Interviewer: The target is the DnaK suppressor protein DksA N-terminal domain-containing protein from Pseudomonas: MTKEELLAMPAADYMNDVQLAFFRNLLLARLEELHVHYRDGKVQLESLENAADPADQAGVEEQRMFLGRSLQRDAAAIQEVKVALNDMESSYGFSVLTGEPIGLERLLVCPTAMYTVDEQNRRERHQLHLARTA

The starting design is a 66-residue minibinder: MTTKEIFAMMTRDELEALRAQLQGEAEEVADEYDAMGDPSFEALVESLLTMHSYSRRLVIIRKLLA

The two are predicted to dock like this:
Amino acid sequence: MTKEELLAMPAADYMNDVQLAFFRNLLLARLEELHVHYRDGKVQLESLENAADPADQAGVEEQRMFLGRSLQRDAAAIQEVKVALNDMESSYGFSVLTGEPIGLERLLVCPTAMYTVDEQNRRERHQLHLARTA
Amino acid sequence: MTTKEIFAMMTRDELEALRAQLQGEAEEVADEYDAMGDPSFEALVESLLTMHSYSRRLVIIRKLLA
């Protein structure tokens, strides 16, 4: 099934077995991509060698922190994908805030999205407001 | 009894009140999730599972009120 065929389906078909199978395959591909990236980052981290010169060692420590944060982001993304795959039998594609459909177009760009576009915009405006008044 | 069976026994007014309560709780959990800096793996997973538990219940309520 193509993206165009998916988007042409009637609204009443939202997250039927066909659409869920499409997104399950999308999430599995994303999961594999993340596992490869994580393993590559681990190899890079393990290959770092300490330096005798203190200035050079500071650079090694900065790179170690960068790789560590990258691995943490990958691990978080992996868990988001796993939780989304677990939802396939219940509520995948529906907002965690309201239970409203997130929408196919949004999920094609971000298959682990938890909010609708409107909900995301509202939450971002609220966070911007708090930052300006703090 | 399953969550669907329990909710199916509720009146429309009770379901609407529960929906509003769950939506408020979900917003609070989402705020906590969005504010996480470098959470432990356990804290991250627990937060994600909690957020997704709200979608499961809210979808059931939405179908019953439809």

Where do they meet?

Designer: The binder's third helix lies along a target helix bearing A76, Q79, E80, V83 and D87, passes the target's M114, and reaches a loop running from S90 to P101. The binder's second helix faces the target's L97, Y115, R122 and R123. All structures and binding outcomes here are computed, with no experimental measurement behind them.

Interviewer: What happens with L to F at position 58, where the third-helix leucine rests on the target's T98?

Designer: The substitution is predicted to strengthen binding, and this mutant becomes the baseline. F58 spreads across the target's V96, L97, T98 and G99, so the broad ring probably covers loop surface that leucine leaves exposed.

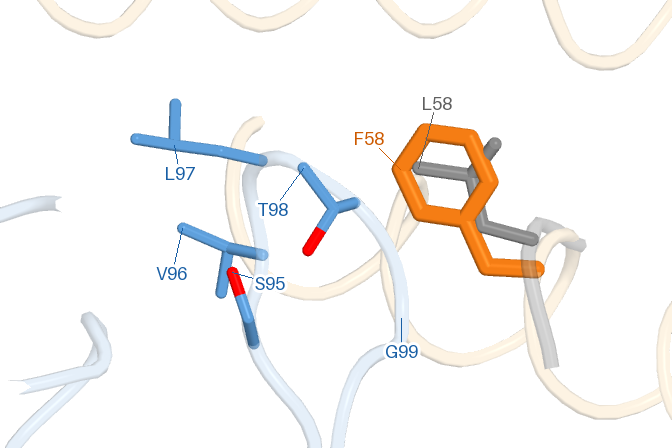
L to F at position 58 beside target residues S95 to G99, with the old side chain gray, the new one orange and the target's residues blue. Only one of the repeated predictions is pictured each time, with dashes for its possible hydrogen bonds; a bond that most other predictions lack is treated as absent in the text.

Interviewer: How about Q to I at position 23 with M to D at position 51? Q23 grazes the target's L97 and T98, while M51 sits against its V96, M114 and Y115.

Designer: The pair is expected to reduce affinity sharply, so the baseline stands. No reliable bound arrangement emerges. Burying a charge against that hydrophobic patch is a likely cause, though the substitutions aren't tested separately.

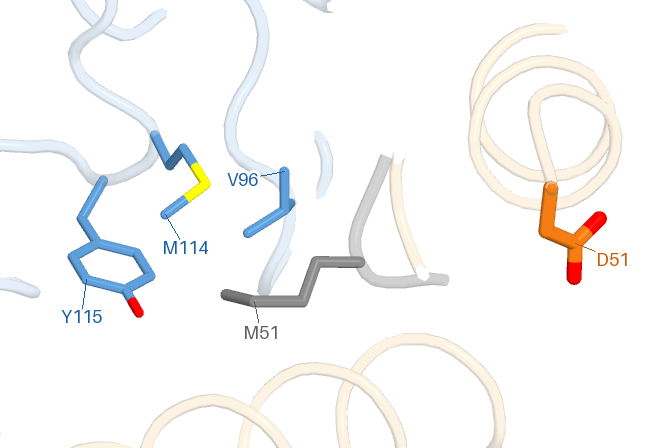
M to D at position 51, overlaid on the earlier pose, near the target's V96, M114 and Y115.

Interviewer: Take Y to F at position 33 and V to F at position 45. The old residues touch the target's M114 and Q79, respectively.

Designer: Predicted binding stays about level, and neither is kept. F33 still meets the target's M114, and F45 reaches V83 as well as Q79. The binder's F41 loses Q79, however, so gains and losses may cancel.

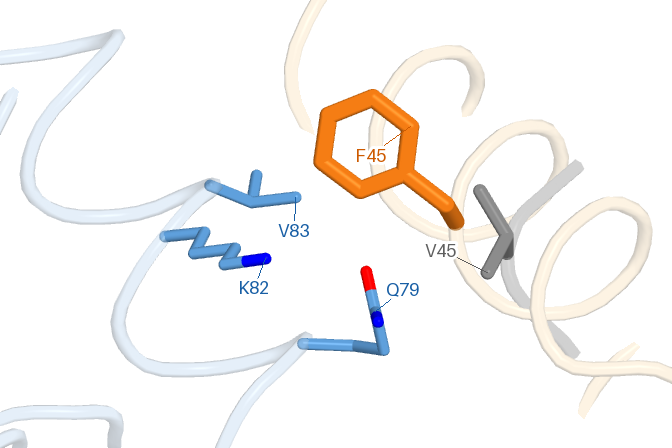
V to F at position 45, with the target's Q79, K82 and V83.

Interviewer: And L to V at position 49 with R to K at position 62? L49 skims the target's V83, while R62 makes a salt bridge to its E100 and a hydrogen bond to its G99 backbone.

Designer: Expected affinity hardly moves, and the baseline stays. V49 remains peripheral, and K62 keeps the salt bridge without the hydrogen bond. Either positive side chain seems adequate here.

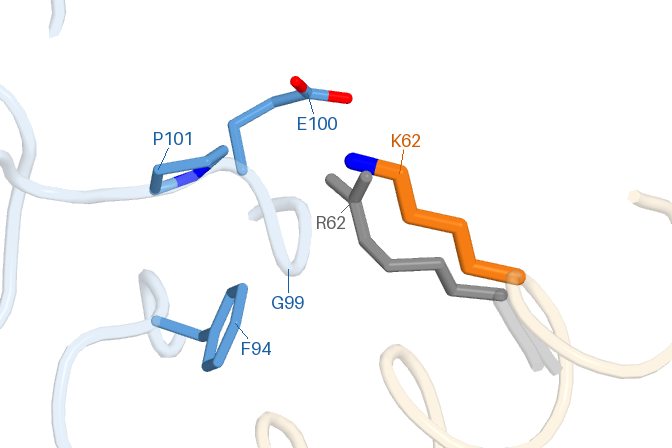
R to K at position 62, near the target's F94, G99, E100 and P101.

Interviewer: In the second helix, E27 touches the target's L97 and pairs with its R122 and R123. The binder's A30 touches target Y115 and makes a backbone hydrogen bond to R123. What about E to Y at position 27 with A to S at position 30?

Designer: Together they are predicted to weaken binding, and both are dropped. Y27 keeps L97 but loses the salt bridges, while S30 hydrogen bonds to Y115 and R123. The binder's M51 also loses Y115. The larger side chains may fit less well, but neither can be singled out.

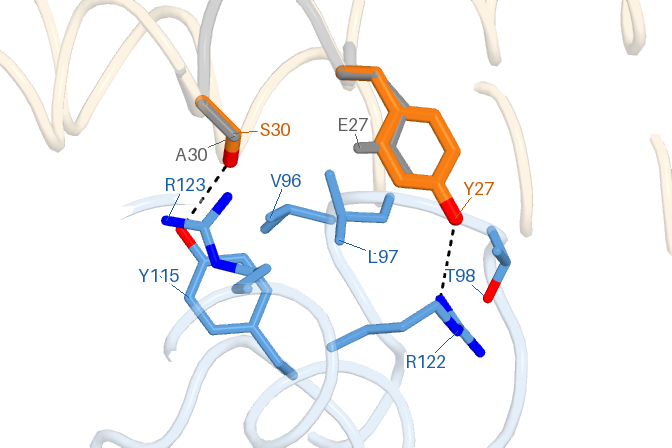
E to Y at position 27 and A to S at position 30, facing the target's L97, Y115, R122 and R123.

Interviewer: Suppose E to D at position 27 accompanies F to M at position 58, changing both the arginines' partner and the ring on the target loop.

Designer: That is expected to reduce affinity greatly, so the baseline holds. The mutant has no dependable placement on the target. Shortening the acid while removing the ring may loosen both helices at once.

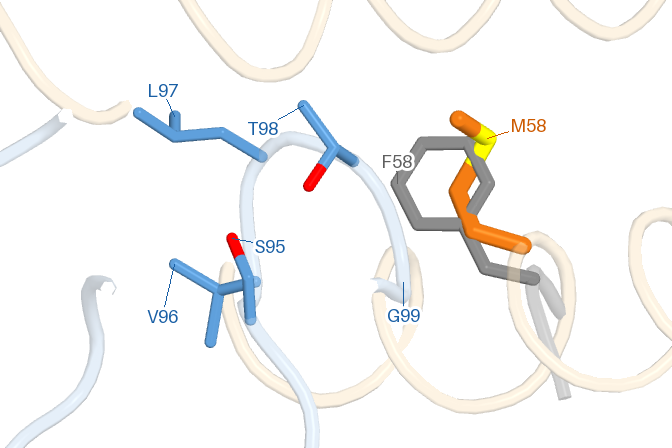
F to M at position 58, beside target residues S95 to G99.

Interviewer: What of A to W at position 26 with F to T at position 58? A26 touches the target's L97, on the loop F58 covers.

Designer: The prediction is much weaker binding, and neither is adopted. The bound position is uncertain. Tryptophan could crowd the loop and threonine could be too small to cover it, but their effects can't be separated.

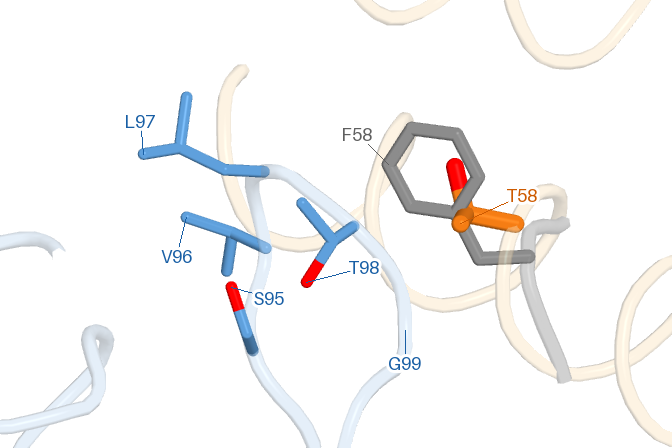
F to T at position 58, alongside the target's V96, L97, T98 and G99.

Interviewer: And F to N at position 58 alone, replacing the ring that spans the target's V96 to G99?

Designer: This is predicted to weaken binding severely, so F58 stays. N58 touches the target's T98 and hydrogen bonds to the V96 and L97 backbone. Those bonds apparently cannot replace broad nonpolar packing, perhaps because polar groups must give up water to form them.

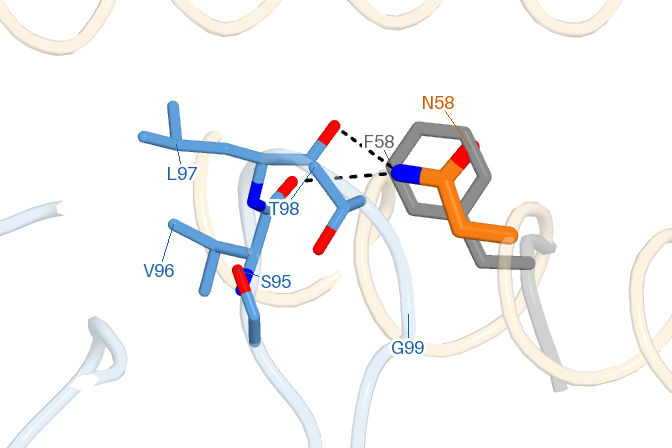
F to N at position 58, with target residues S95 to G99.

Interviewer: The binder's H52 lies against the target's V83, D87, V96 and M114, hydrogen bonding to D87. What does H to R at position 52 do?

Designer: It leaves predicted affinity about the same, and histidine remains. R52 forms a salt bridge with the target's D87, reaches A84 and bonds to the T112 backbone, but gives up V96. That looks like an even trade.

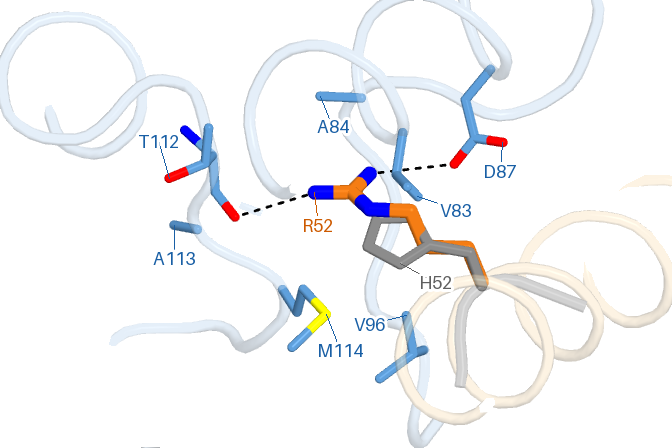
H to R at position 52, among the target's V83, D87, V96, T112 and M114.

Interviewer: Consider M to F at position 51 with F to E at position 58. M51 meets the target's V96, M114 and Y115, and F58 lies across the neighboring loop.

Designer: This mutant is expected to reduce affinity drastically and is set aside. No trustworthy complex is predicted. Glutamate probably suits the loop poorly, as asparagine does, which leaves the effect of F51 itself unknown.

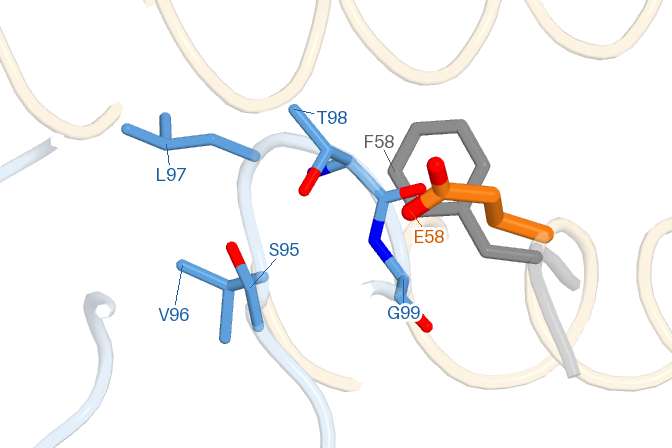
F to E at position 58, overlaid on the earlier pose, beside target residues S95 to G99.

Interviewer: What about E to D at position 27 by itself? The glutamate reaches the target's L97, R122 and R123.

Designer: It is predicted to weaken binding, so it isn't carried forward. D27 retains only the salt bridge to R123. The charge is unchanged, which points to shorter reach. The loss is milder than when methionine also replaces F58, suggesting that removing the ring adds to the damage there.

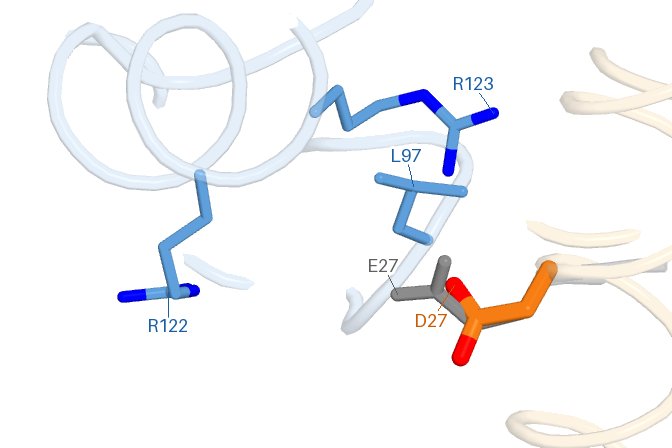
E to D at position 27, near the target's L97, R122 and R123.

Interviewer: How do L to H at position 44 and S to A at position 55 fare? L44 touches the target's A76, while S55 touches its V96 and hydrogen bonds to its S91.

Designer: They are expected to enhance affinity, and both join F58 in the baseline. H44 keeps A76 and adds packing and a hydrogen bond with the target's E80. A55 keeps V96 without the S91 bond. The new polar contact or alanine's easier burial could be responsible, even though the binder loses some packing on the target's M114 and Y115.

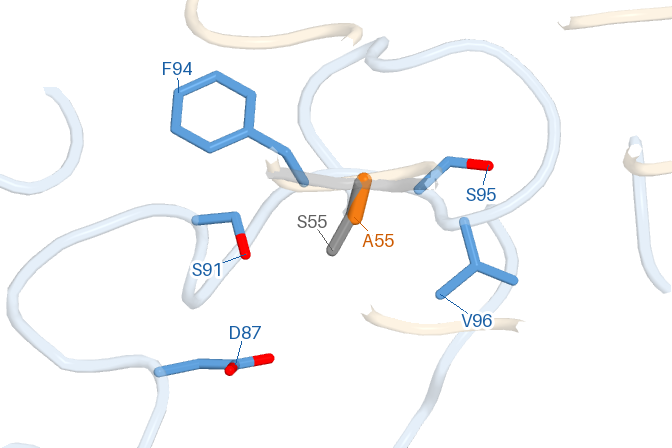
S to A at position 55, with the target's D87, S91, F94 and V96.

Interviewer: On this baseline, what comes of H to R at position 52? Histidine still contacts the target's V83, D87, V96 and M114.

Designer: Again, no real change in binding is predicted, and H52 is retained. Arginine trades the target's V96 for A84, a T112 backbone bond and a D87 salt bridge. The site seems to accept either hydrogen bond donor.

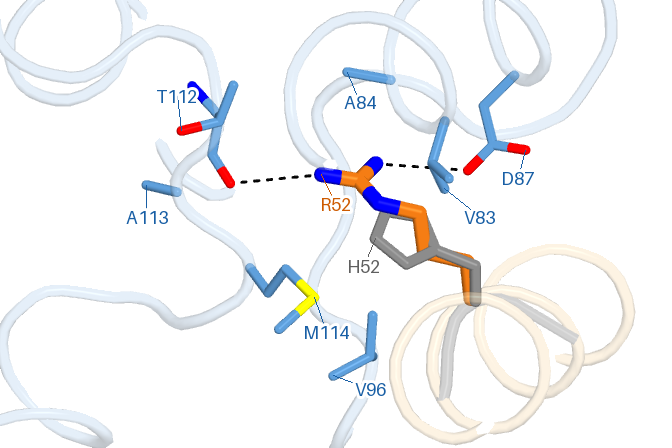
H to R at position 52, beside the target's A84, D87, V96 and T112.

Interviewer: And D to E at position 34, where aspartate pairs with the target's R123 and hydrogen bonds to its Q127?

Designer: Affinity is expected to stay much the same, so D34 remains. E34 keeps the salt bridge and bonds to the target's Y115 in place of Q127. There is apparently room for either length of acid.

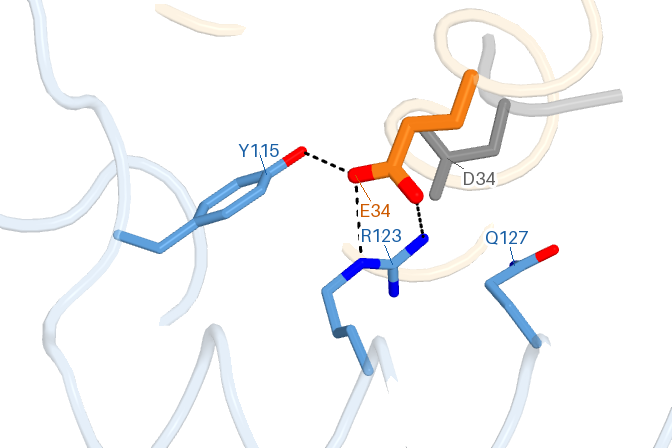
D to E at position 34, with the target's Y115, R123 and Q127.

Interviewer: Take D to L at position 31 with H to D at position 44. D31 forms a salt bridge with the target's R123, and H44 engages its A76 and E80.

Designer: The combination is expected to reduce affinity and is discarded. L31 only brushes the target's R123 and H126, while D44 loses E80 and scarcely reaches A76. The binder's E27 also loses L97 and R123. Repulsion between D44 and E80 is plausible, though the lost salt bridges may contribute.

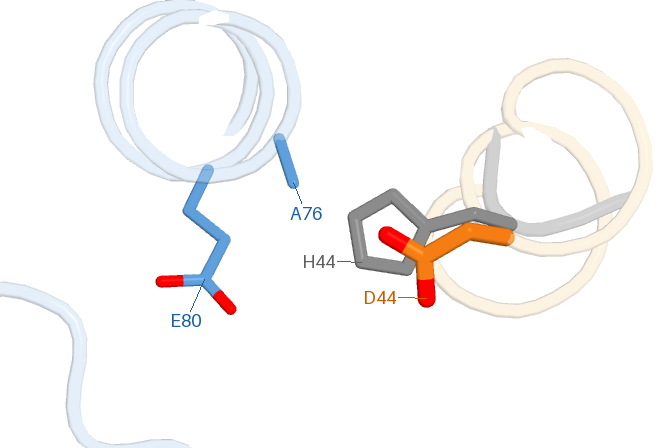
H to D at position 44, facing the target's A76 and E80.

Interviewer: What about A to E at position 55, where alanine rests on the target's V96?

Designer: That is predicted to weaken binding dramatically, and A55 stays. The mutant finds no convincing docked position. Since both serine and alanine fit, glutamate is probably too large, and its charge may be unwelcome near the target's D87.

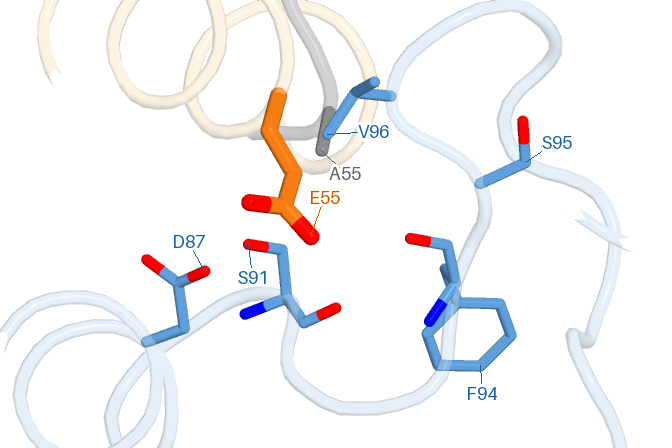
A to E at position 55, near the target's D87, S91 and V96.

Interviewer: How about L to I at position 49 with Y to H at position 54? L49 now touches the target's V83, and Y54 just skims its V96.

Designer: Predicted binding is essentially unchanged, and neither is taken up. I49 makes no consistent contact, while H54 stays at the fringe of V96. Both positions seem peripheral.

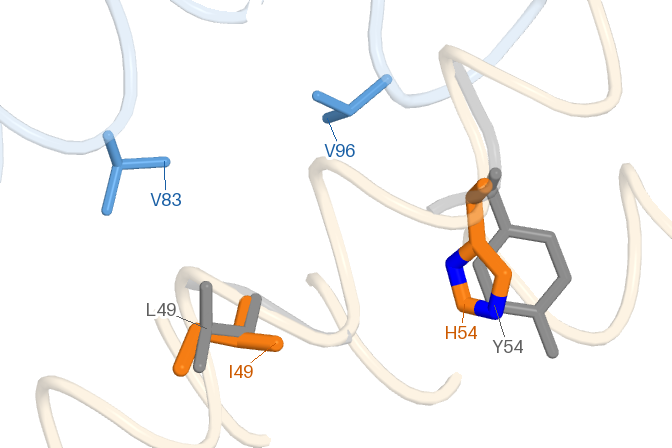
L to I at position 49 and Y to H at position 54, with the target's V83 and V96.

Interviewer: And E to Q at position 27 with S to F at position 47? E27 contacts the target's L97, R122 and R123, while S47 has no regular partner.

Designer: The pair is predicted to strengthen binding, and both enter the baseline. F47 settles on the target's M114, which the binder's M51 relinquishes. Q27 merely grazes L97 and has no salt bridges, and the binder's A30 and D31 lose their bonds to R123. New hydrophobic packing may outweigh those losses, or glutamine may be easier to accommodate than a charge. Neither is tested alone.

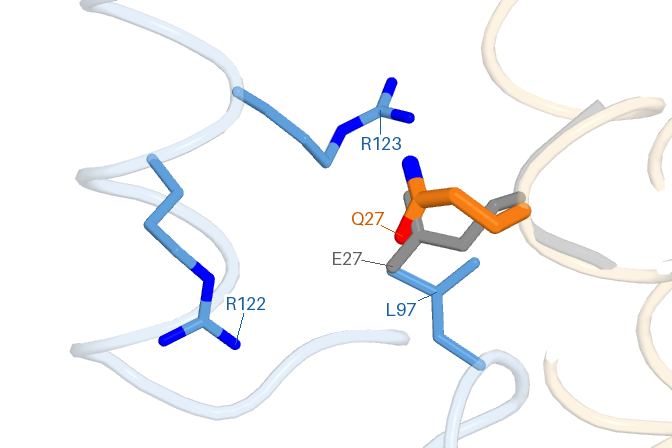
E to Q at position 27, beside the target's L97, R122 and R123.

Interviewer: Which design comes out best overall?

Designer: That latest baseline, which carries Q27, H44, F47, A55 and F58 and is predicted to bind far more strongly than the start: MTTKEIFAMMTRDELEALRAQLQGEAQEVADEYDAMGDPSFEAHVEFLLTMHSYARRFVIIRKLLA

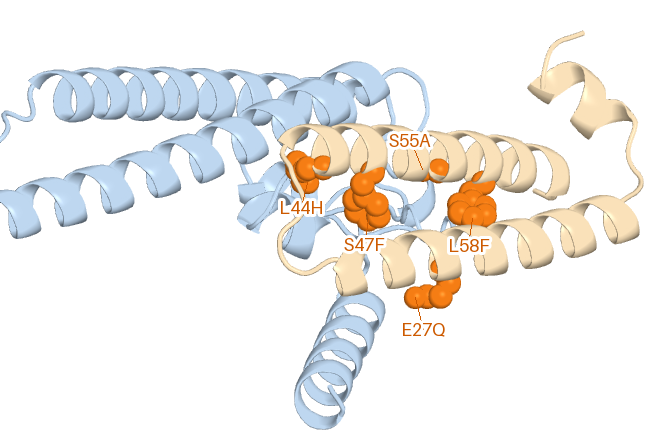
The whole final complex, with the target pale blue, the binder pale orange and side chains that differ from the start as orange spheres.

Interviewer: So what does this target want from a binder?

Designer: The predictions favor an interface carried mainly by the third helix. The clearest preferences are an aromatic ring at binder position 58, covering the target's V96 to G99, and a small residue at 55 against V96. The binder's F41, V45 and L48 line the target helix, while F47 and M51 supply hydrophobic cover for the target's M114 and V96.

Around that core, donors and positive side chains meet the target's acids: histidine at binder position 44 for E80, histidine or arginine at 52 and arginine at 56 for D87, and arginine or lysine at 62 near E100. On the second helix, either acid at 34 pairs with the target's R123, and position 27 need not be charged. Support for Q27, F47 and H44 comes only from paired substitutions.

The predictions argue against small polar or acidic residues at 58, glutamate at 55 and aspartate at 27, and less certainly against aspartate at 44 or 51. They also favor keeping broad packing on the target loop over exchanging it for hydrogen bonds.